A histidine on a loop of the target, a VOC family protein from Streptomyces, offers a binder both a flat ring to lean against and nitrogens for hydrogen bonding. Here it faces a helical minibinder of 75 residues. Every structure and outcome below is computed, and none is measured.

Target sequence: MTPVPGPAPTGTARPALAPGDRIDHVAYAVRDIDAALPWWTDVIGLPLVHDEIAHEPGSRLAYLEAGAGVFVQLVQPVLPNAVQDFLDTHGEGLHHVAFTVSSLTDVTARLGDTAPVFAGGRGCDACFLSTAPSGLRIELVPPRTH

Starting binder: PTEEDLNIILEALRAGNPTKVEAPLLKLAYRGDDLEDIYESAKAKLRASGATEHIPTFERIFAEFAVEYRRVQAR

Modelled complex:
Amino acid sequence: MTPVPGPAPTGTARPALAPGDRIDHVAYAVRDIDAALPWWTDVIGLPLVHDEIAHEPGSRLAYLEAGAGVFVQLVQPVLPNAVQDFLDTHGEGLHHVAFTVSSLTDVTARLGDTAPVFAGGRGCDACFLSTAPSGLRIELVPPRTH
Amino acid sequence: PTEEDLNIILEALRAGNPTKVEAPLLKLAYRGDDLEDIYESAKAKLRASGATEHIPTFERIFAEFAVEYRRVQAR
């Protein structure tokens, strides 16, 4: 009893993440970082470790250390950008999950993704995958040096 | 830039938070205000408000802001 095997799948998909790649951050869109921060720092107890303006998306980014090299990121629009559009449509809430990858362009090319690379936070390039299921926003960033 | 815009910059400098200084600069530049006009108007506001101790800090923040702003605009 030996069933005839079907044709082999064409091509081999390699997962976007390699061993050692991980979640970099979970991002919350907020209207006012200064109003949001005390709950995170004083009630939850996550220290604020970085705060900046990212010009290309035109947002303020605050990073709270959540352990194991993972951050909570608070994102506040400064310019009328996609984060402002998110707030207008959905209110404050979970905006995206970011993962580390060693090369943004290698991963997007392998996935056949046309996502533009932009100047993300903390001096690093970033991109959002152009497609994801279930309304997910998935960001790719290079590994942190800290 | 308006007097309200300049007051926001002054108060951010008094609070000692560079990110709060940079945010209004980005808004003004995006709105189309000339970078040199923003720079000179903010320094004039600091002088008029008796806040000249903040001028070196503002100049440093503005220089870094302008480099990044021009880099992003050139993409």

The histidine is the target's H55. The site also includes the target's strand residues D51, E52, I53, R60 and Q76, its loop residues V78, L79 and P80, and the acidic D34 and E56. The binder approaches with its second and fourth helices. Mutations always refer to the binder, and each mutant is built on and compared with the best design so far.

## Y30H+P56E+E68K

The binder's Y30 rests on the target's L79 and P80, its E68 lies against H55, and its P56 has no steady contact. Predicted binding is stronger, and all three mutations are carried forward. H30 touches only L79 and the new glutamate has no lasting partner, while K68 stays against H55 and adds a hydrogen bond to the backbone of I53. That bond may help, as may removing a proline from a helix, but the effects cannot be separated.

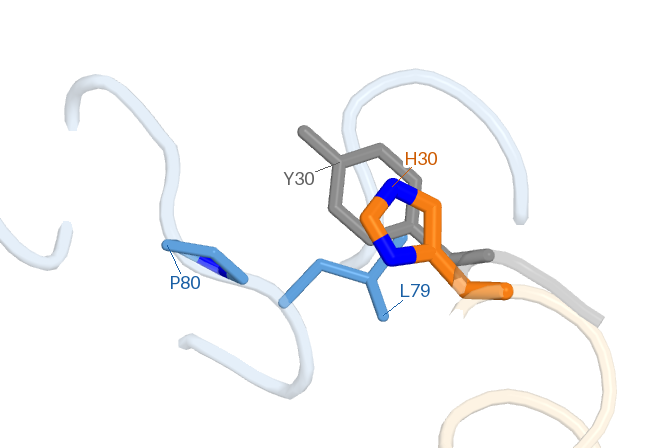
Y30H beside the target's L79 and P80, with the old side chain gray, the new one orange and target residues blue. Dashes in these pictures mark polar contacts in a single prediction; only those that persist from model to model count as bonds in the text.

## K20L+E22R+K68E

The binder's K20 forms a salt bridge with the target's D34, E22 touches I53 and hydrogen bonds to H55, and K68 bonds to the I53 backbone. The calculation strongly disfavors this mutant and cannot place it reliably. Removing one charge and reversing two probably disrupts too many polar contacts at once.

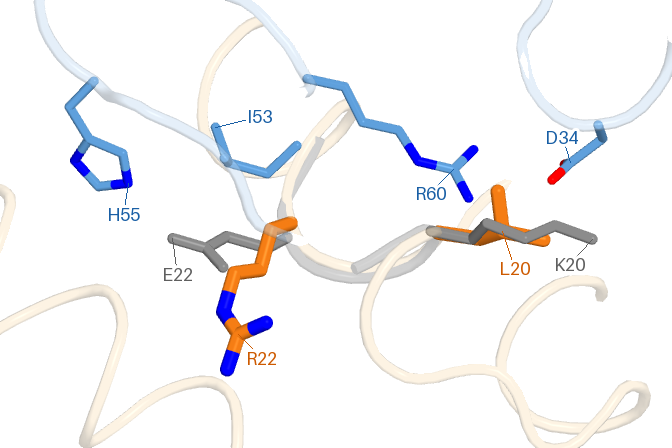
E22R and K20L laid onto the earlier pose, near the target's D34, I53, H55 and R60.

## L26S+H30W+V72W

The binder's L26 nestles among the target's H55, V78 and L79, while H30 touches L79 and V72 touches H55. Predicted binding is far weaker, with no dependable docking position. Serine would leave much of the leucine's space empty, and the two tryptophans may crowd their neighbors.

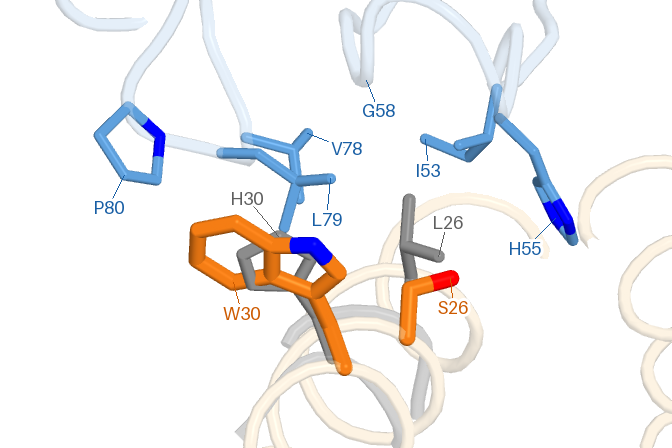
L26S and H30W laid onto the earlier pose, with the target's H55, V78, L79 and P80.

## A23K+K68L+R75N

The binder's A23 sits against the target's V78, K68 meets I53 and H55, and R75 pairs with E56. The combination is computed to be highly unfavorable, and its placement is uncertain. Leucine cannot make the lysine's side-chain hydrogen bond, and asparagine cannot form a salt bridge. K23 may also bring a positive charge near the target's R60.

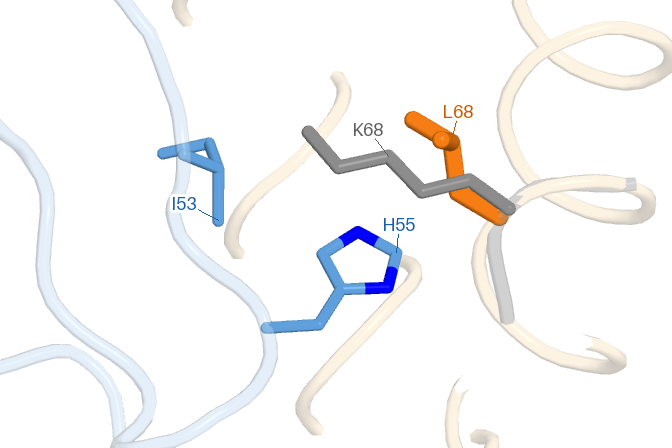
K68L laid onto the earlier pose, beside the target's I53 and H55.

## T19F+A23F+L26F

The binder's T19 hydrogen bonds to the backbone of the target's D51 and fits against D51, E52, I53 and R60. A23 and L26 share V78. Predicted binding is much weaker, and no clear arrangement emerges. Three rigid rings along one helix face are probably more than this surface can accommodate.

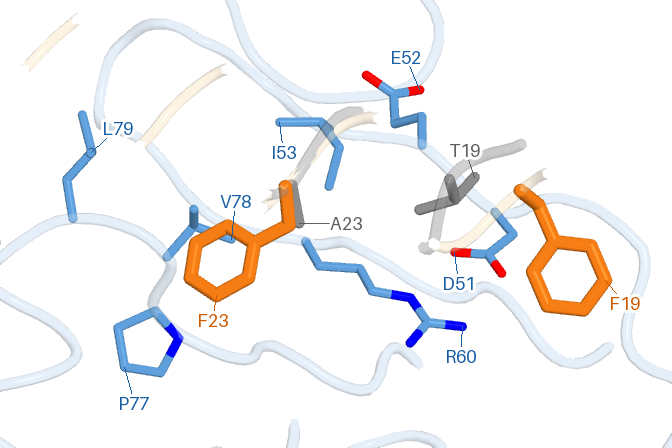
T19F and A23F laid onto the earlier pose, near the target's D51, E52, I53, R60 and V78.

## A23V+L26K+F65Q

The binder's A23 touches the target's V78, L26 spans H55, V78 and L79, and F65 leans on H55. This mutant is heavily disfavored by the calculation, which leaves its orientation unresolved. A plausible cause is that both large nonpolar side chains around H55 become polar, and burying a lysine is especially costly.

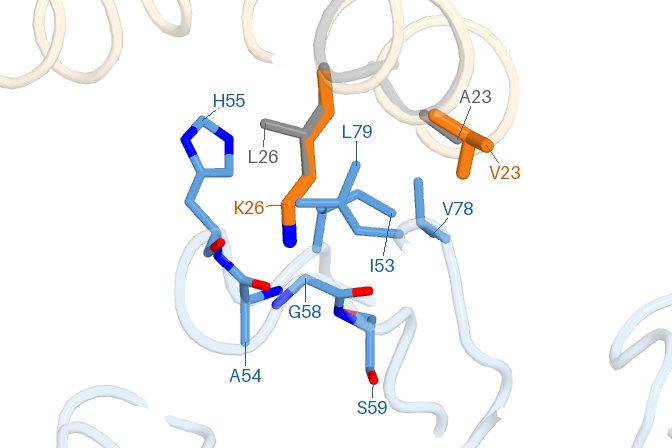
L26K and A23V laid onto the earlier pose, with the target's I53, H55, V78 and L79.

## A23E+L26S+K27S

All three original binder residues touch the target's V78, and L26 also reaches H55 and L79. Predicted binding is far weaker, without a trustworthy model of the complex. The two serines would strip much of the cover from this nonpolar patch, so the result says little about the glutamate alone.

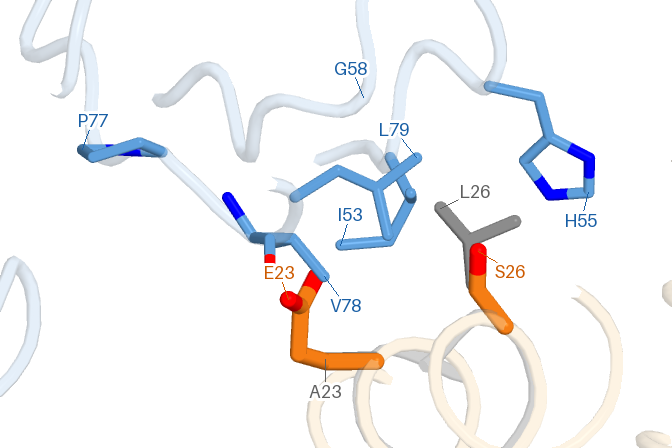
L26S and A23E laid onto the earlier pose, near the target's I53, H55, V78 and L79.

## S49N

S49, in the binder's third helix, has no lasting contact with the target. Predicted binding is essentially unchanged, and the mutation is not kept. Asparagine finds no partner either, as suits a polar exchange away from the interface.

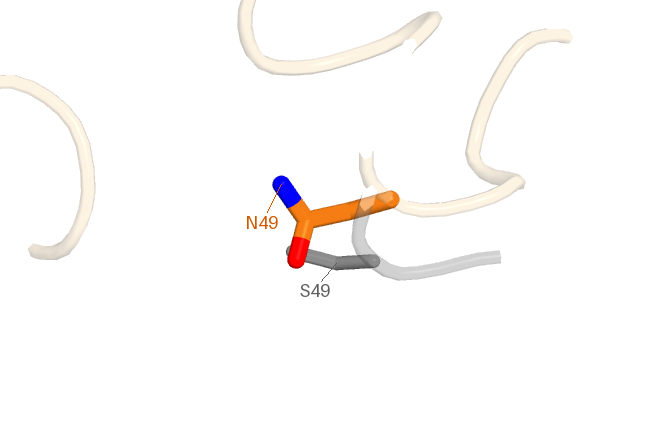
S49N, with no target residue close enough to be drawn.

## E22L+K27W+Y69H

The binder's E22 contacts the target's I53 and H55, K27 lies along V78, and Y69 grazes H55. These mutations are computed to be strongly unfavorable. L22 keeps I53 but cannot hydrogen bond to H55, W27 only brushes V78, L79 and P80, and H69 remains marginal. The binder's L26 gains G58 and V72 moves from H55 to the target's E56, while K68 loses its backbone bond. The added nonpolar bulk seems to shift the interface without improving its fit.

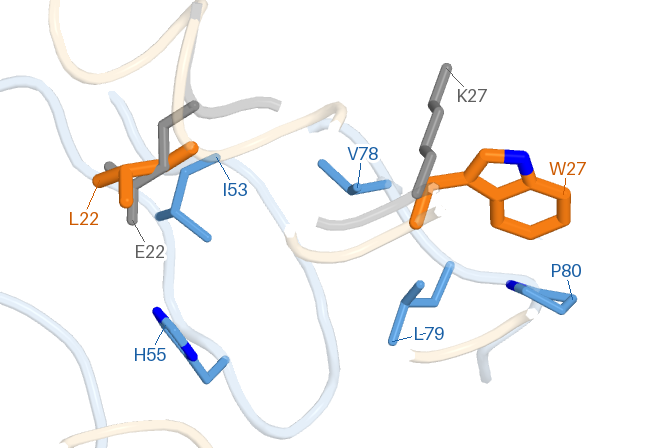
K27W and E22L with the target's I53, H55, V78, L79 and P80.

## P24E

P24 lies within the binder's second helix and makes no steady target contact. The calculation favors this mutation, and it joins the best design so far. E24 also has no steady partner, but the binder's N17 now hydrogen bonds to the target's D34, while K20 loses D34 and T19 loses its bond to the D51 backbone. This trade does not explain the gain. Proline lacks the backbone NH that a helix uses, so replacing it may steady the main binding helix.

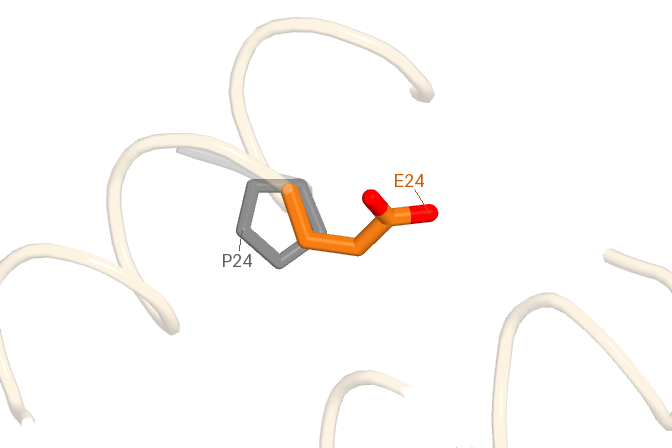
P24E, with no target residue near enough to be shown.

## T19H+E22H+Y69S

The binder's T19 fits against the target's D51, E52, I53 and R60, E22 engages I53 and H55, and Y69 skims H55. Predicted binding is weaker. H22 preserves the glutamate's contacts, S69 hydrogen bonds to H55, and K68 gains a salt bridge with E52. H19 bonds to the D51 backbone but gives up E52 and I53. The lost threonine fit may outweigh the new polar contacts, though no single mutation can be blamed.

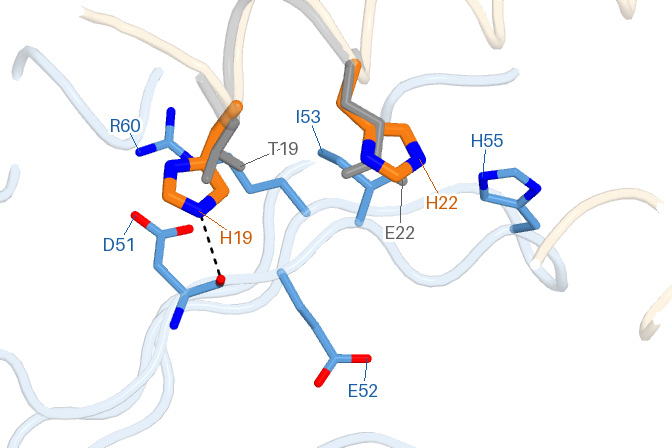
T19H and E22H among the target's D51, E52, I53, H55 and R60.

## E22H+L26V+K68P

The binder's E22, L26 and K68 all contact the target's H55, and both E22 and K68 also meet I53. This set is computed to be very unfavorable and yields no reliable docking. Valine has less reach than leucine, and proline may distort the fourth helix while removing the lysine's hydrogen bond.

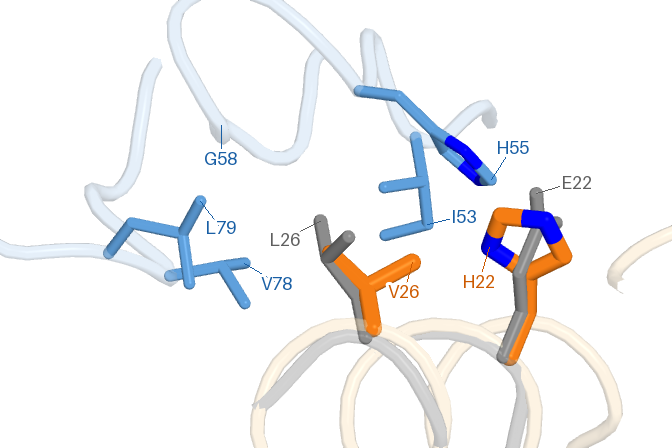
L26V and E22H laid onto the earlier pose, beside the target's I53, H55, V78 and L79.

## E22I

The binder's E22 rests against the target's I53 and hydrogen bonds to H55. With this single change, predicted binding is weaker. Isoleucine retains I53 but loses the hydrogen bond, and the K68 bond to I53 and the V72 contact with H55 also disappear. The same losses accompany L22, which suggests that a polar partner for H55 helps hold the neighboring contacts in place.

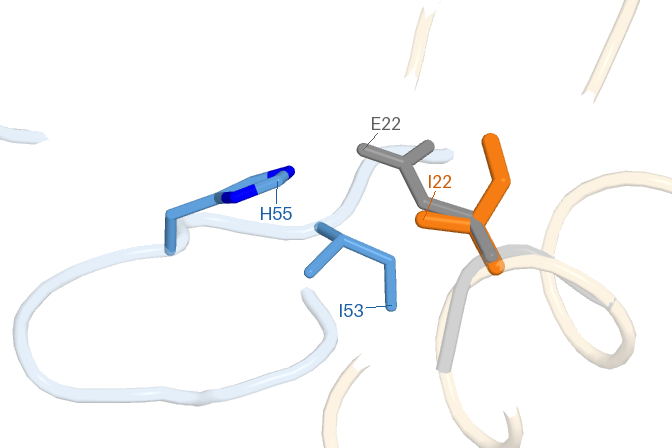
E22I beside the target's I53 and H55.

## A23E+H30Y+K68E

The binder's A23 now touches the target's I53 and V78, H30 touches L79, and K68 meets H55 and the I53 backbone. The mutant is computed to be favorable and becomes the best design so far, returning positions 30 and 68 to their starting residues. E23 keeps V78 while adding a salt bridge with R60 and a hydrogen bond to Q76. Y30 recovers P80 and T19 regains its backbone bond, although E68 keeps only H55 and V72 loses that histidine.

Glutamate seems well suited to position 23, with a nonpolar stem for V78 and a charged tip for the polar residues beyond. It may share the credit with the other two mutations. Its different fate alongside L26S+K27S suggests that it cannot replace the surrounding packing.

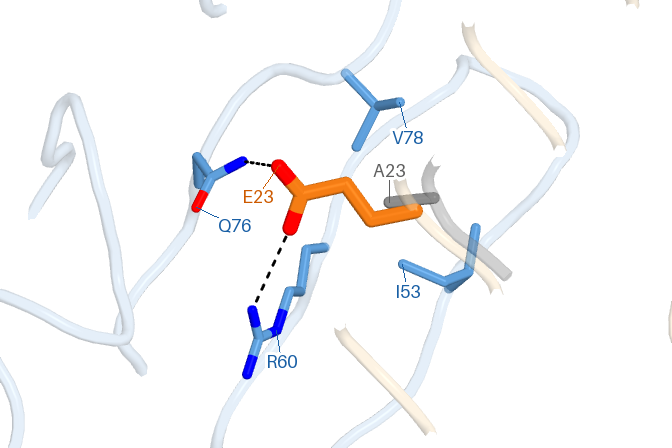
A23E with the target's I53, R60, Q76 and V78.

## E23I

The binder's E23 links the target's R60, Q76 and V78. Predicted binding becomes far weaker. Isoleucine lies against I53 and V78 but can make neither polar bond, and T19 loses its hold on D51 and E52. Because only one residue changes, this is good evidence that nonpolar contact here is a poor substitute for the carboxylate.

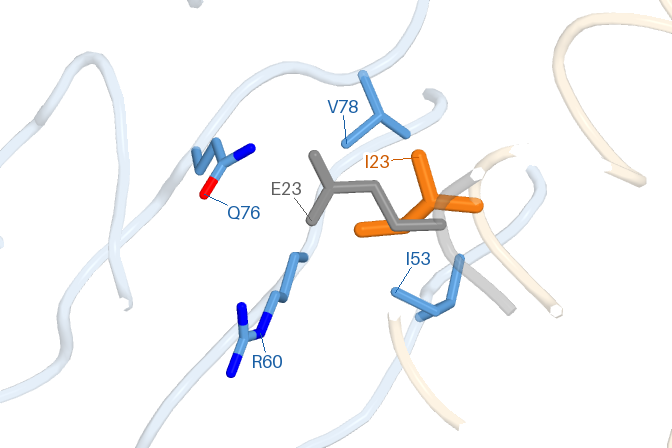
E23I among the target's I53, R60, Q76 and V78.

## F65V

The binder's F65 leans on the target's H55. The calculation strongly disfavors the substitution. Valine makes no steady target contact, L26 loses L79, and E23 comes close to the like-charged D34, although K20 regains its salt bridge there. The large ring probably both covers H55 and braces the binder in position.

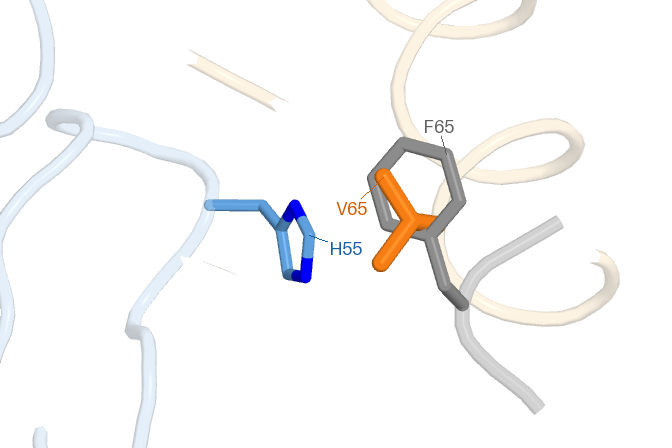
F65V beside the target's H55.

## E22A+E23L+L26H

The binder's E22 bonds to the target's H55, E23 bonds to R60 and Q76, and L26 sits among H55, V78 and L79. Predicted binding is much weaker, and the complex has no well-defined geometry. Losing both carboxylates fits the single-mutation results, and a polar ring at position 26 may add to the cost.

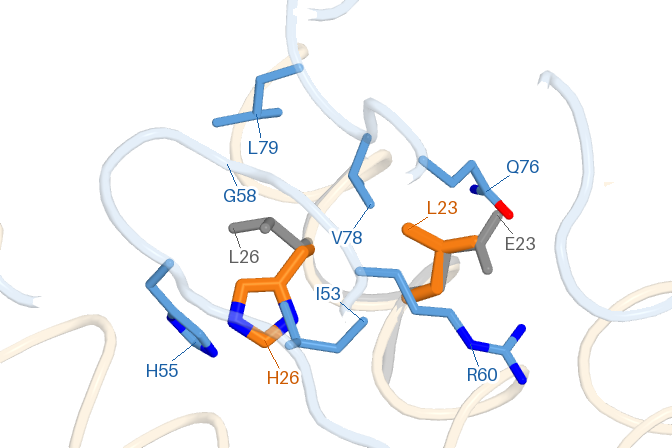
L26H and E23L laid onto the earlier pose, with the target's H55, R60, Q76, V78 and L79.

## T19H+F65N+E68Q

The binder's T19 contacts the target's D51, E52, I53 and R60, while F65 and E68 flank H55. The combination is computed to be highly unfavorable. H19 retains only D51, including the backbone bond, and N65 hardly reaches H55. Q68 keeps its contact, but E22 loses its hydrogen bond. Removing the phenyl ring is a likely contributor, given F65V.

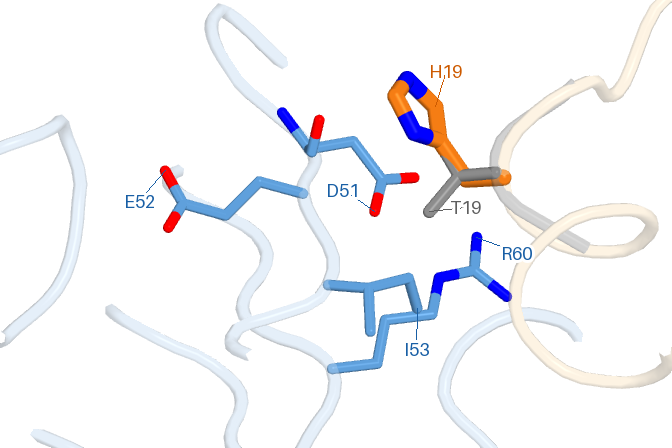
T19H near the target's D51, E52, I53 and R60.

## What the target asks of a binder

The best design overall is the one produced by A23E+H30Y+K68E. It differs from the start by A23E+P24E+P56E, with far stronger predicted binding and a confidently modelled interface.

Final binder: PTEEDLNIILEALRAGNPTKVEEELLKLAYRGDDLEDIYESAKAKLRASGATEHIETFERIFAEFAVEYRRVQAR

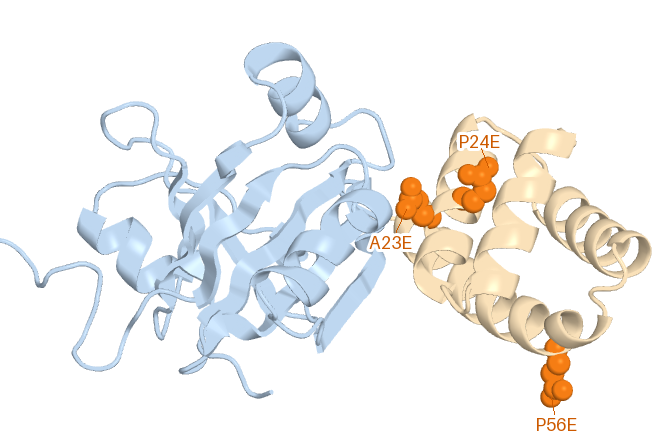
The whole final complex, with the target pale blue, the binder pale orange and side chains that differ from the start as orange spheres.

The predictions favor a binder that surrounds the target's H55 with a hydrogen-bonding side chain at position 22, a large ring at 65 and a leucine at 26 that also covers V78 and L79. They favor glutamate at 23, reaching across V78 to R60 and Q76. Single mutations support E22, E23 and F65. The case for L26 is indirect: every mutant that replaces it loses a reliable placement, but each carries other changes.

Around this center, the best modelled binder uses a compact threonine at 19 against the target's D51 to I53 strand, K27 along V78, and Y30 over L79 and P80. Its N17 and R75 provide polar partners for the target's D34 and E56, and position 68 touches H55 as either glutamate or lysine.

The calculations disfavor nonpolar replacements for E22 or E23, a small side chain at 65, several bulky rings added together, and proline at position 24 of the main binding helix.